# Antibody mutations against *Francisella tularensis* (d)CMP kinase

Target sequence: FKLLDSGAIYRLAALHCFKNNSSLENEDDVCKTLRNLYISFKIEDDLVKAFLSNQDVTKDILTEQIGMLASKVAAYPTVRAIL

Starting antibody Fv, numbered sequentially along each chain: VH: QVQLKESGPGLVAPSQSLSITCTVSGFSLTSYNVNWVRQPPGKGLEWLGMINTNGNTSYNSALKSRLSISKDNSKSQVFLKMNSLHTDDTARYYCARNQSLSMAYWGQGTTLTVSS VL: DIQMTQSPASLSASVGETVTITCRASGNVEGFLAWYQQKQGKSPQLLVYYASDLADGVPSRFSGSGSGTQYSLKINSLQPEDFGSYYCQHVYGNPRTFGGGTKLEIK

In silico complex, binder last:
Amino acid sequence: FKLLDSGAIYRLAALHCFKNNSSLENEDDVCKTLRNLYISFKIEDDLVKAFLSNQDVTKDILTEQIGMLASKVAAYPTVRAIL
Amino acid sequence: QVQLKESGPGLVAPSQSLSITCTVSGFSLTSYNVNWVRQPPGKGLEWLGMINTNGNTSYNSALKSRLSISKDNSKSQVFLKMNSLHTDDTARYYCARNQSLSMAYWGQGTTLTVSS
Amino acid sequence: DIQMTQSPASLSASVGETVTITCRASGNVEGFLAWYQQKQGKSPQLLVYYASDLADGVPSRFSGSGSGTQYSLKINSLQPEDFGSYYCQHVYGNPRTFGGGTKLEIK
Repeated sequence: FKLLDSGAIYRLAALHCFKNNSSLENEDDVCKTLRNLYISFKIEDDLVKAFLSNQDVTKDILTEQIGMLASKVAAYPTVRAIL
Repeated sequence: QVQLKESGPGLVAPSQSLSITCTVSGFSLTSYNVNWVRQPPGKGLEWLGMINTNGNTSYNSALKSRLSISKDNSKSQVFLKMNSLHTDDTARYYCARNQSLSMAYWGQGTTLTVSS
Repeated sequence: DIQMTQSPASLSASVGETVTITCRASGNVEGFLAWYQQKQGKSPQLLVYYASDLADGVPSRFSGSGSGTQYSLKINSLQPEDFGSYYCQHVYGNPRTFGGGTKLEIK
């Protein structure tokens, strides 16, 4: 629901890495991929929508699958520092 | 209004090379990944590869020595090249755009026949 | 690479019946699984993504389920327009392999 919290940022970061074929088991690959992470939010019809590089990914980041990926990348200290 | 359209040679002799162009409209190649998929007559779908927004590519492991995917963002075109064609490469070839991770938009496909 | 084994390869059923198609992955795909429908002579169409989420415009009689290595597509109350071929595909990394397909014929 509330897309402006830090959980949403990690979900977006994880999806970005996964879309770009990064190994989420390799902290260096994740960090390199995050260098070109472009996140934005829009309010449409009183709903917050999340974007990666102009793609609406609001439905993706609400899934359990992306939540699991987010937990993997959030475990890396360097990823937390970048974000 | 998202559209993808494949264009290729139709008929090619064995040992020669295939070049197919996917022309897209209604979206930017800088925002969405595009896949190539083929389907031999009467058979199932086979994923060939993908080009991501930054131009990085991934390929089917069995075919990667013969495949090359590239794109021209300004022309809205994605290219598939396959070398050393065999008659087994006879198939309908599709380009398809991801919605995030899954192929939500498909072209109509173009048929390639590899025959002497 | 993760291989997808789809069953059955072909299936006949009557209008109004409920059918289930299964897909087994050779490794855990973590719910990153899509289902596609292909009507004869047409391009594939996305039905399900993230194992259980319906694509836009897909009737609610379609449902996907599963986790880990085992996934299913269920079609309740078959309609004449549902005949064709069905494919699963994992999207957990690369290569993004398809199952072998299931041809659904309406009796």

All structures and effects described here come from computational predictions of the binding interface, not from measurements.

## Round 1: heavy-chain Asn52Arg

What happens when a long, positive arginine enters CDR-H2?

Prediction: The mutation is predicted to be strongly damaging. Asn52 only grazes target Asn20, and with arginine the model cannot place the antibody reliably. That slight original contact does not explain the loss. The starting design remains the baseline.

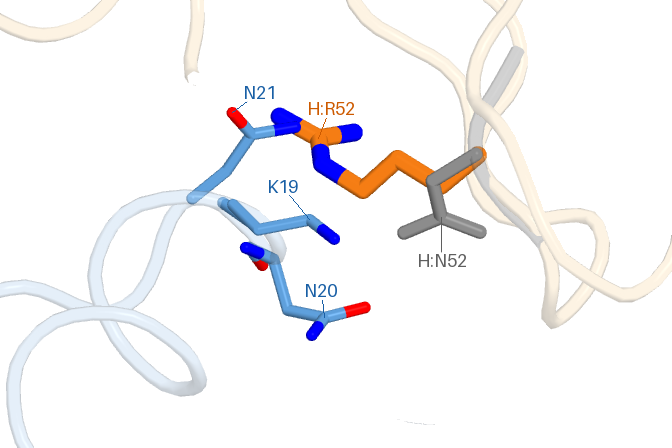
Heavy-chain Asn52Arg overlaid on the baseline pose, with the old side chain gray, the new one orange, and target Lys19, Asn20 and Asn21 blue. Each close-up shows one of several predicted models, with close polar atoms joined by dashes; the text follows the consensus of the predictions, so the two can differ.

## Round 2: light-chain Glu30Tyr

How does an aromatic ring fare in place of this CDR-L1 acid?

Prediction: A strongly deleterious effect is predicted. Glu30 brushes target Gln65, Met68 and Lys72, while the tyrosine variant has no dependable pose. A long, acidic side chain may suit the neighborhood of the positive Lys72 better than a bulky ring.

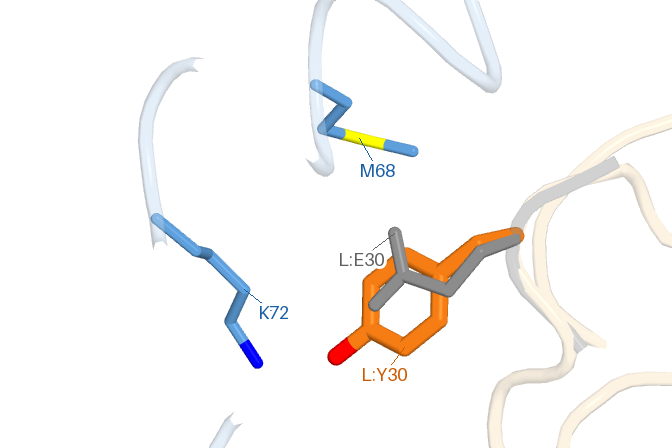
Light-chain Glu30Tyr with target Met68 and Lys72.

## Round 3: heavy-chain Ala104Gly/light-chain Glu30Asp

What follows from shortening side chains in CDR-H3 and CDR-L1?

Prediction: The pair is predicted to be highly damaging. Ala104 has no consistent target contact, Glu30 has only faint ones, and the variant's placement is uncertain. Aspartate keeps the charge with less reach, and glycine may loosen the loop, but either mutation could be responsible.

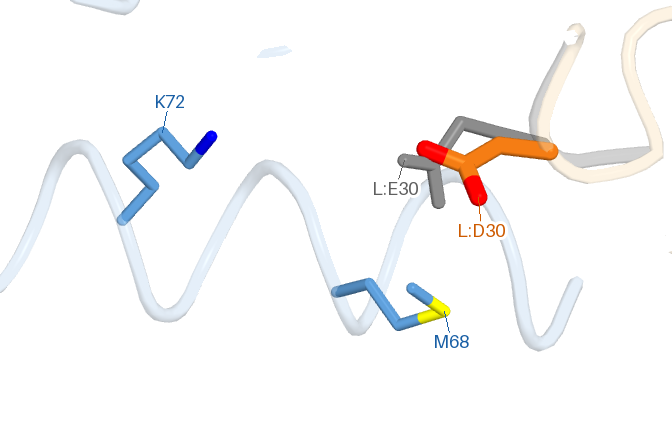
Light-chain Glu30Asp with target Met68 and Lys72.

## Round 4: heavy-chain Leu101Val/light-chain Tyr50His

How do smaller residues fare in CDR-H3 and CDR-L2?

Prediction: Together they are predicted to be severely deleterious. Leu101 packs against target Leu15, Phe18 and Lys19. Tyr50 hydrogen-bonds to target Asp60, rests against Asp60, Thr63, Gln65 and Ile66, and bonds to Gln65 through its own backbone. No credible pose emerges, perhaps because the replacements cannot fill these spaces.

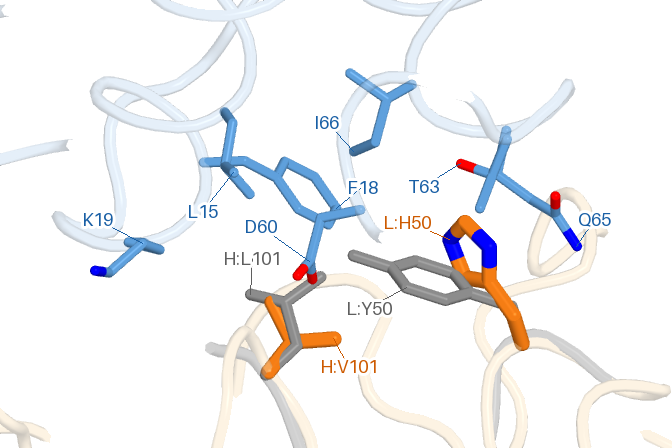
Light-chain Tyr50His/heavy-chain Leu101Val overlaid on the baseline pose, with target residues including Leu15, Phe18, Asp60 and Gln65.

## Round 5: light-chain Phe32Ile/Tyr50Asp

What if CDR-L1 and CDR-L2 each give up a ring?

Prediction: This is predicted to be very damaging. Phe32 lies against target Phe18, Gln65, Ile66 and Leu69, and the variant finds no convincing arrangement. Lost aromatic packing is a plausible cause, as is repulsion between the new aspartate and target Asp60.

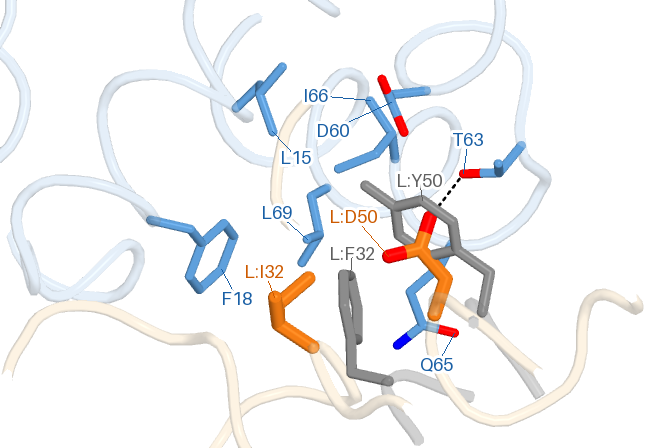
Light-chain Phe32Ile/Tyr50Asp with target residues including Phe18, Asp60, Ile66 and Leu69.

## Round 6: heavy-chain Thr53Ser/Asn98Asp

What comes of removing a methyl group in CDR-H2 and adding an acid in CDR-H3?

Prediction: The pair is predicted to be beneficial and becomes the baseline. Ser53 skims target Asn20 as threonine did, and position 98 has no lasting target contact either way. Heavy-chain Asn54 gains a hydrogen bond to Asn20, while light-chain Tyr50 loses its packing against target Ile66. The benefit may come from loop adjustment and cannot be assigned to either mutation.

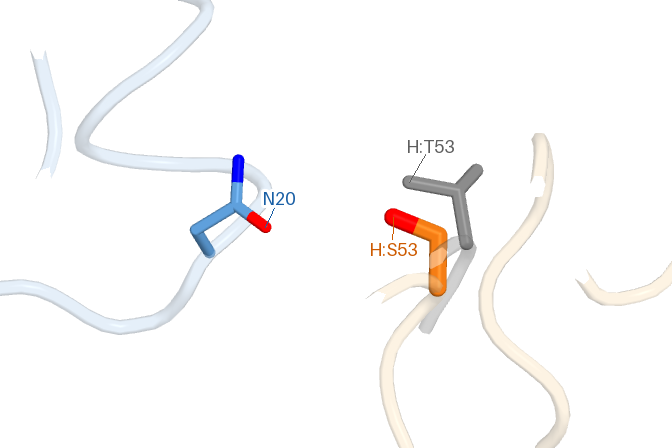
Heavy-chain Thr53Ser with target Asn20.

## Round 7: light-chain Glu30Lys

What does reversing this CDR-L1 charge do?

Prediction: The reversal is predicted to be deleterious. Glutamate lightly touches target Gln65 and Met68, whereas lysine brings a positive charge close to target Lys72. Light-chain Tyr92 also loses the hydrogen bond it makes to Lys72 in the baseline. Repulsion is a likely explanation.

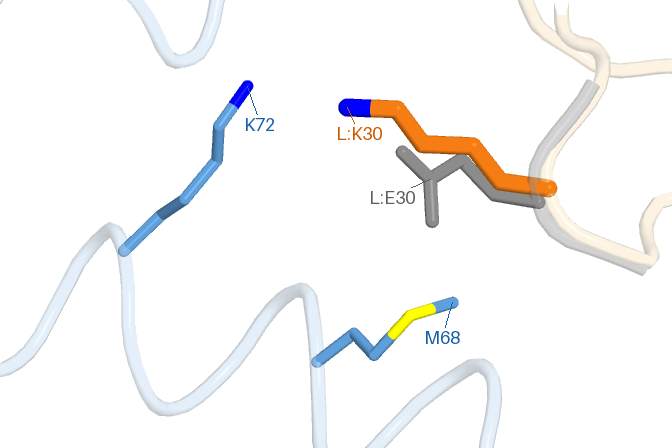
Light-chain Glu30Lys with target Met68 and Lys72.

## Round 8: heavy-chain Asn33His/light-chain Tyr92Phe

How does the design respond to histidine in CDR-H1 and one less hydroxyl in CDR-L3?

Prediction: A heavily damaging effect is predicted. His33 preserves the hydrogen bond to the backbone of target Lys19. Phe92 still packs against target Phe18 but cannot hydrogen-bond to Lys72, which gains a salt bridge with light-chain Glu30. The missing hydroxyl may contribute, though these modest shifts do not explain so large a loss.

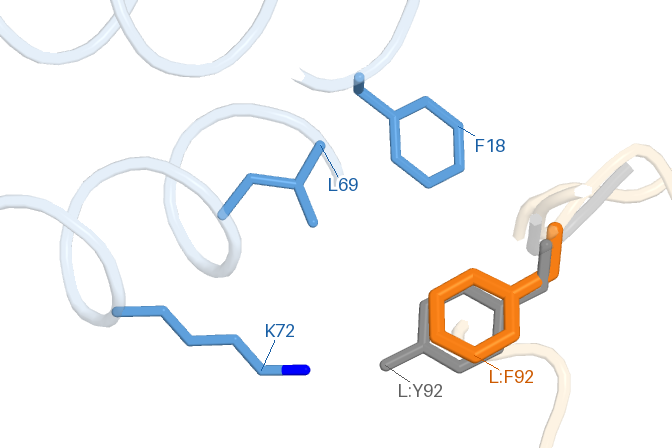
Light-chain Tyr92Phe with target Phe18, Leu69 and Lys72.

## Round 9: light-chain Val91Leu

What is the effect of leucine at this CDR-L3 position?

Prediction: It is predicted to be strongly deleterious. Val91 scarcely reaches target Phe18, yet the leucine variant cannot be positioned with confidence. Leucine branches farther from the backbone than valine, which might disturb the loop's own packing.

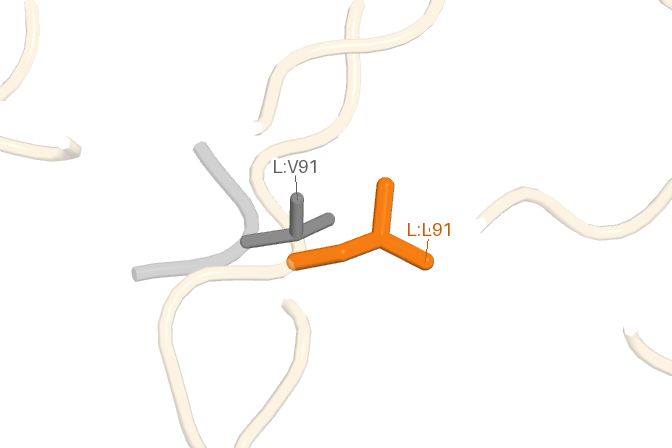
Light-chain Val91Leu, with no target residue near enough to be drawn.

## Round 10: heavy-chain Tyr32Val/Ser100Ala

What if small nonpolar residues replace this CDR-H1 ring and CDR-H3 hydroxyl?

Prediction: The combination is predicted to be severely damaging. Tyr32 rests against target Gln55, and Ser100 hydrogen-bonds to target Asp60. The variant has no reliable pose, possibly because valine offers less surface and alanine has no side-chain hydrogen-bond donor.

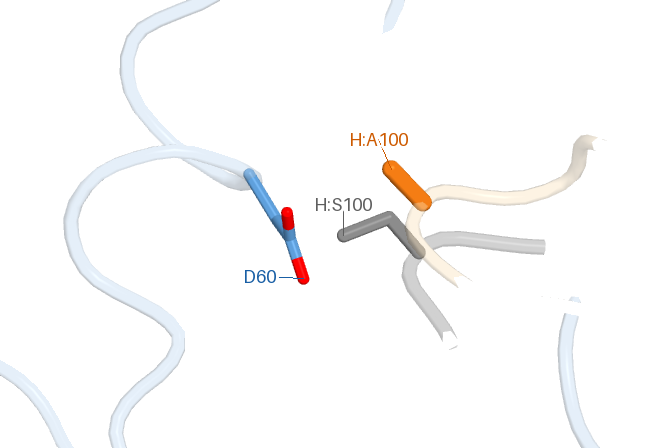
Heavy-chain Ser100Ala with target Asp60.

## Round 11: light-chain Phe32Trp

How does a larger aromatic group fare in CDR-L1?

Prediction: Tryptophan is predicted to be highly deleterious. Phenylalanine's fit against target Phe18, Gln65, Ile66 and Leu69 gives way to an uncertain placement. Together with round 5, this suggests that the site needs phenylalanine's shape as well as its hydrophobicity.

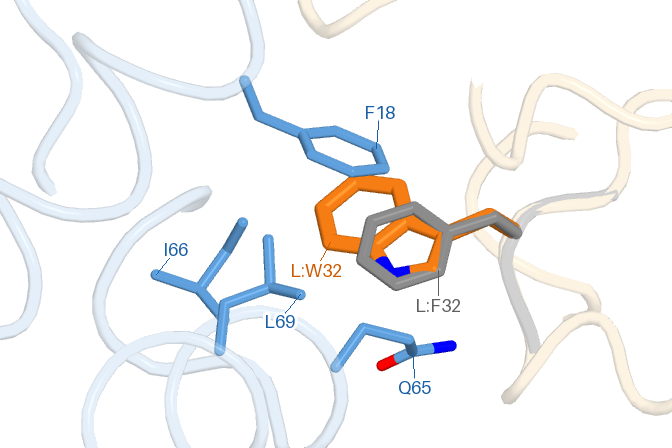
Light-chain Phe32Trp overlaid on the baseline pose, with target Phe18, Gln65, Ile66 and Leu69.

## Round 12: heavy-chain Asn33Tyr/Ser58Tyr

What happens when tyrosines replace small polar residues in CDR-H1 and CDR-H2?

Prediction: The pair is predicted to be neutral, so the baseline stays. Hydrogen bonds from Asn33 to the target Lys19 backbone and from Ser58 to target Asn21 become packing against those same residues. Light-chain Tyr50 regains target Ile66. However, heavy-chain Asn54 and Leu101 lose their contacts with target Asn20 and Leu15, respectively, and light-chain Tyr92 loses its bond to target Lys72. Gains and losses appear to cancel.

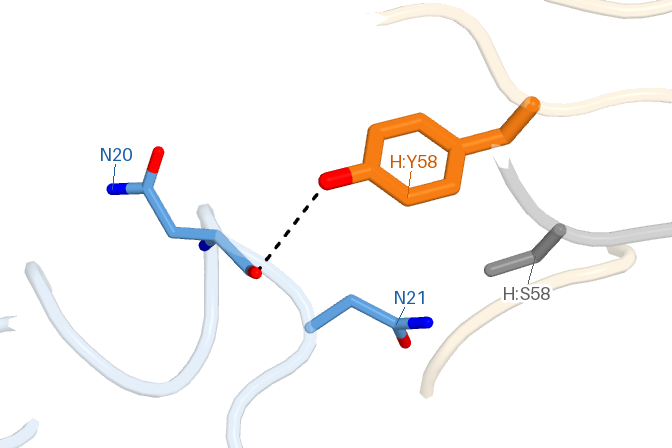
Heavy-chain Ser58Tyr with target Asn20 and Asn21.

## Round 13: heavy-chain Ser100Ala

What does removing this CDR-H3 hydroxyl do on its own?

Prediction: The mutation is predicted to be damaging. The hydrogen bond to target Asp60 dwindles to a faint touch. Light-chain Tyr50 recovers packing against target Ile66, while light-chain Tyr92 loses its bond to target Lys72. Asp60 seems to favor a donor here, and the larger loss in round 10 suggests that Tyr32Val adds harm.

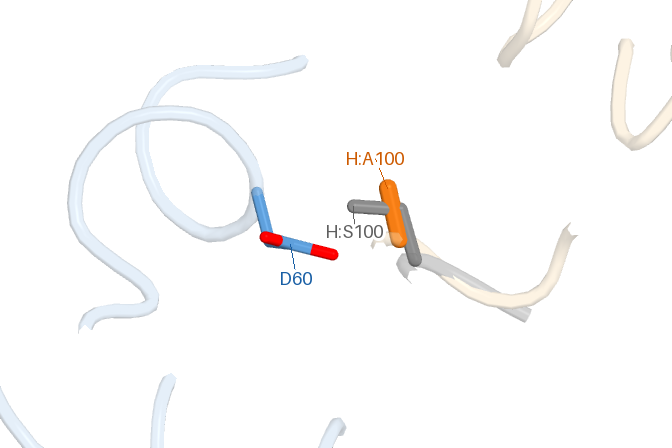
Heavy-chain Ser100Ala with target Asp60.

## Round 14: heavy-chain Leu101Trp/light-chain Glu30Tyr

What follows from placing large rings in CDR-H3 and CDR-L1?

Prediction: They are predicted to be strongly deleterious. Leu101's packing against target Leu15, Phe18 and Lys19 and Glu30's light contacts give way to an unresolved pose. Tryptophan may crowd its site, but Glu30Tyr is already very damaging alone in round 2, so tryptophan's share is unknown.

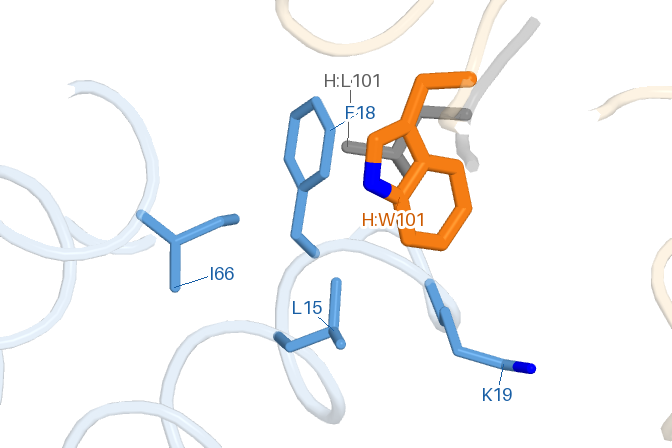
Heavy-chain Leu101Trp with target Leu15, Phe18, Lys19 and Ile66.

## Round 15: heavy-chain Asn52Arg/light-chain Val91Ile

How does arginine in CDR-H2 fare alongside isoleucine in CDR-L3?

Prediction: This pair is predicted to be advantageous and becomes the baseline. Where Asn52 grazes target Lys19 and Asn20, Arg52 hydrogen-bonds to the Lys19 backbone and packs against Asn20 and Asn21. Heavy-chain Ser58 loses its bond to Asn21. Ile91, like valine, only brushes target Phe18, and it keeps the branch near the backbone that leucine lacks.

Arginine's reach appears useful, but round 1 shows that context matters. The difference could come from Val91Ile, the round 6 mutations, or both.

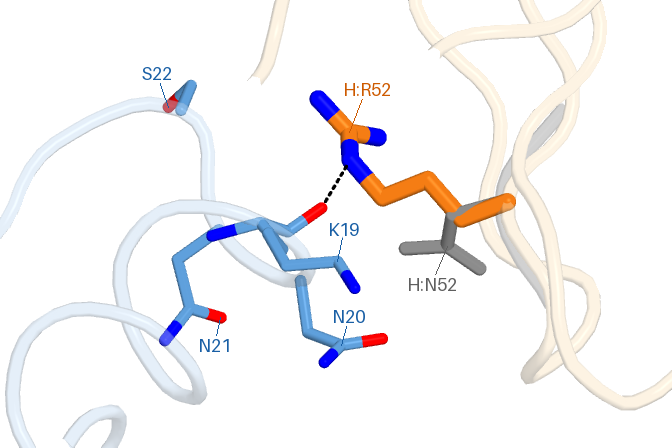
Heavy-chain Asn52Arg with target Lys19, Asn20, Asn21 and Ser22.

## Round 16: light-chain Asn94Gln

What does lengthening this CDR-L3 amide do?

Prediction: A deleterious effect is predicted. Asn94 hydrogen-bonds to target Asn21 in the starting design but has no consistent contact in the current baseline. Glutamine only just reaches Asn21, and the contacts do not explain the decline.

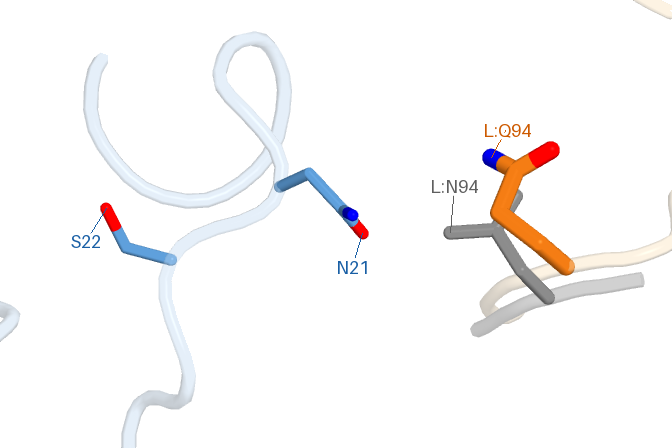
Light-chain Asn94Gln with target Asn21 and Ser22.

## Round 17: heavy-chain Gln99Glu/Leu101Phe

How does CDR-H3 respond to a new acid and a new ring?

Prediction: The pair is predicted to be very damaging. Gln99 skims target Asp56, Leu101 sits against target Leu15, Phe18 and Lys19, and the variant has no trustworthy placement. Glutamate may repel Asp56, or phenylalanine may fit leucine's site poorly.

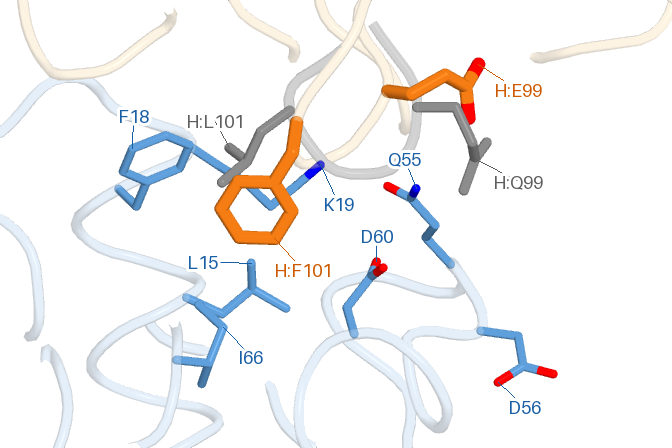
Heavy-chain Gln99Glu/Leu101Phe with target residues including Leu15, Phe18, Lys19 and Asp56.

## Round 18: light-chain Gly93Tyr

What happens when tyrosine replaces this CDR-L3 glycine?

Prediction: The mutation is predicted to be beneficial and is carried forward. Gly93 grazes target Phe18, while Tyr93 makes no lasting target contact. New contacts appear elsewhere: light-chain Tyr92 packs against target Met68, light-chain Asn94 hydrogen-bonds to the target Ser22 backbone, and heavy-chain Arg52 packs against Ser22. Replacing flexible glycine may settle the loop into a more useful shape.

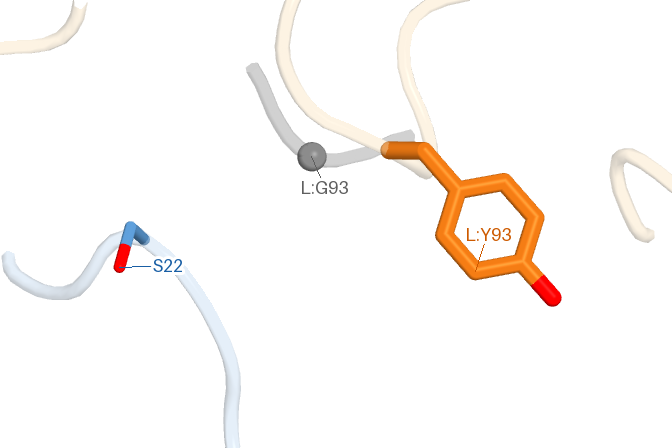
Light-chain Gly93Tyr with target Ser22.

## The resulting design

The best design carries heavy-chain Asn52Arg/Thr53Ser/Asn98Asp and light-chain Val91Ile/Gly93Tyr. It is predicted to be far better than the start, with a confidently modelled interface.

Final sequence: VH: QVQLKESGPGLVAPSQSLSITCTVSGFSLTSYNVNWVRQPPGKGLEWLGMIRSNGNTSYNSALKSRLSISKDNSKSQVFLKMNSLHTDDTARYYCARDQSLSMAYWGQGTTLTVSS VL: DIQMTQSPASLSASVGETVTITCRASGNVEGFLAWYQQKQGKSPQLLVYYASDLADGVPSRFSGSGSGTQYSLKINSLQPEDFGSYYCQHIYYNPRTFGGGTKLEIK

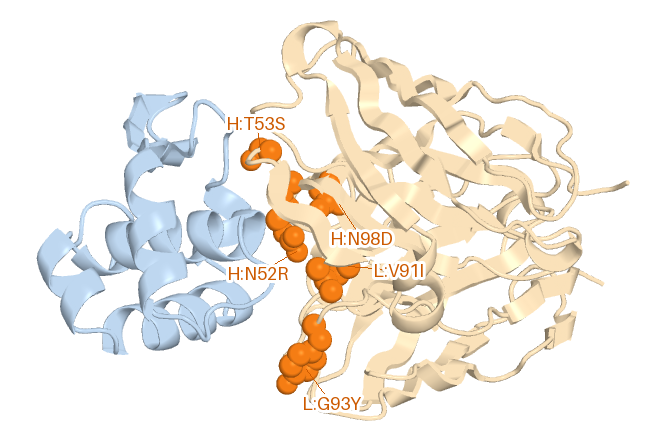
The final complex, with the target pale blue, the antibody pale orange, and side chains that differ from the start as orange spheres.

## What this target wants from a binder

The predictions favor closely fitted hydrophobic side chains around target Phe18. Heavy-chain Leu101 covers target Leu15, Phe18 and Lys19, light-chain Phe32 covers Phe18, Ile66 and Leu69, and light-chain Tyr92 meets Phe18 and Met68. Target Asp60 favors hydroxyl donors, supplied by heavy-chain Ser100 and light-chain Tyr50, whose ring also lies against target Thr63, Gln65 and Ile66. Heavy-chain Tyr32 adds packing against target Gln55.

The target stretch from Lys19 to Ser22 suits polar partners: heavy-chain Asn33, Ser53, Asn54 and Asn56, light-chain Asn94, and, in the right background, heavy-chain Arg52. Near target Met68 and Lys72, glutamate is the favored residue at light-chain 30. Positions with little direct contact also count, with valine or isoleucine preferred to leucine at light-chain 91, and tyrosine to glycine at 93.

The predictions argue against positive charge beside target Lys72, enlarging light-chain Phe32, lengthening light-chain Asn94, and removing the heavy-chain Ser100 hydroxyl. Replacing heavy-chain Leu101 or light-chain Tyr50 also looks risky, although those changes appear only in pairs.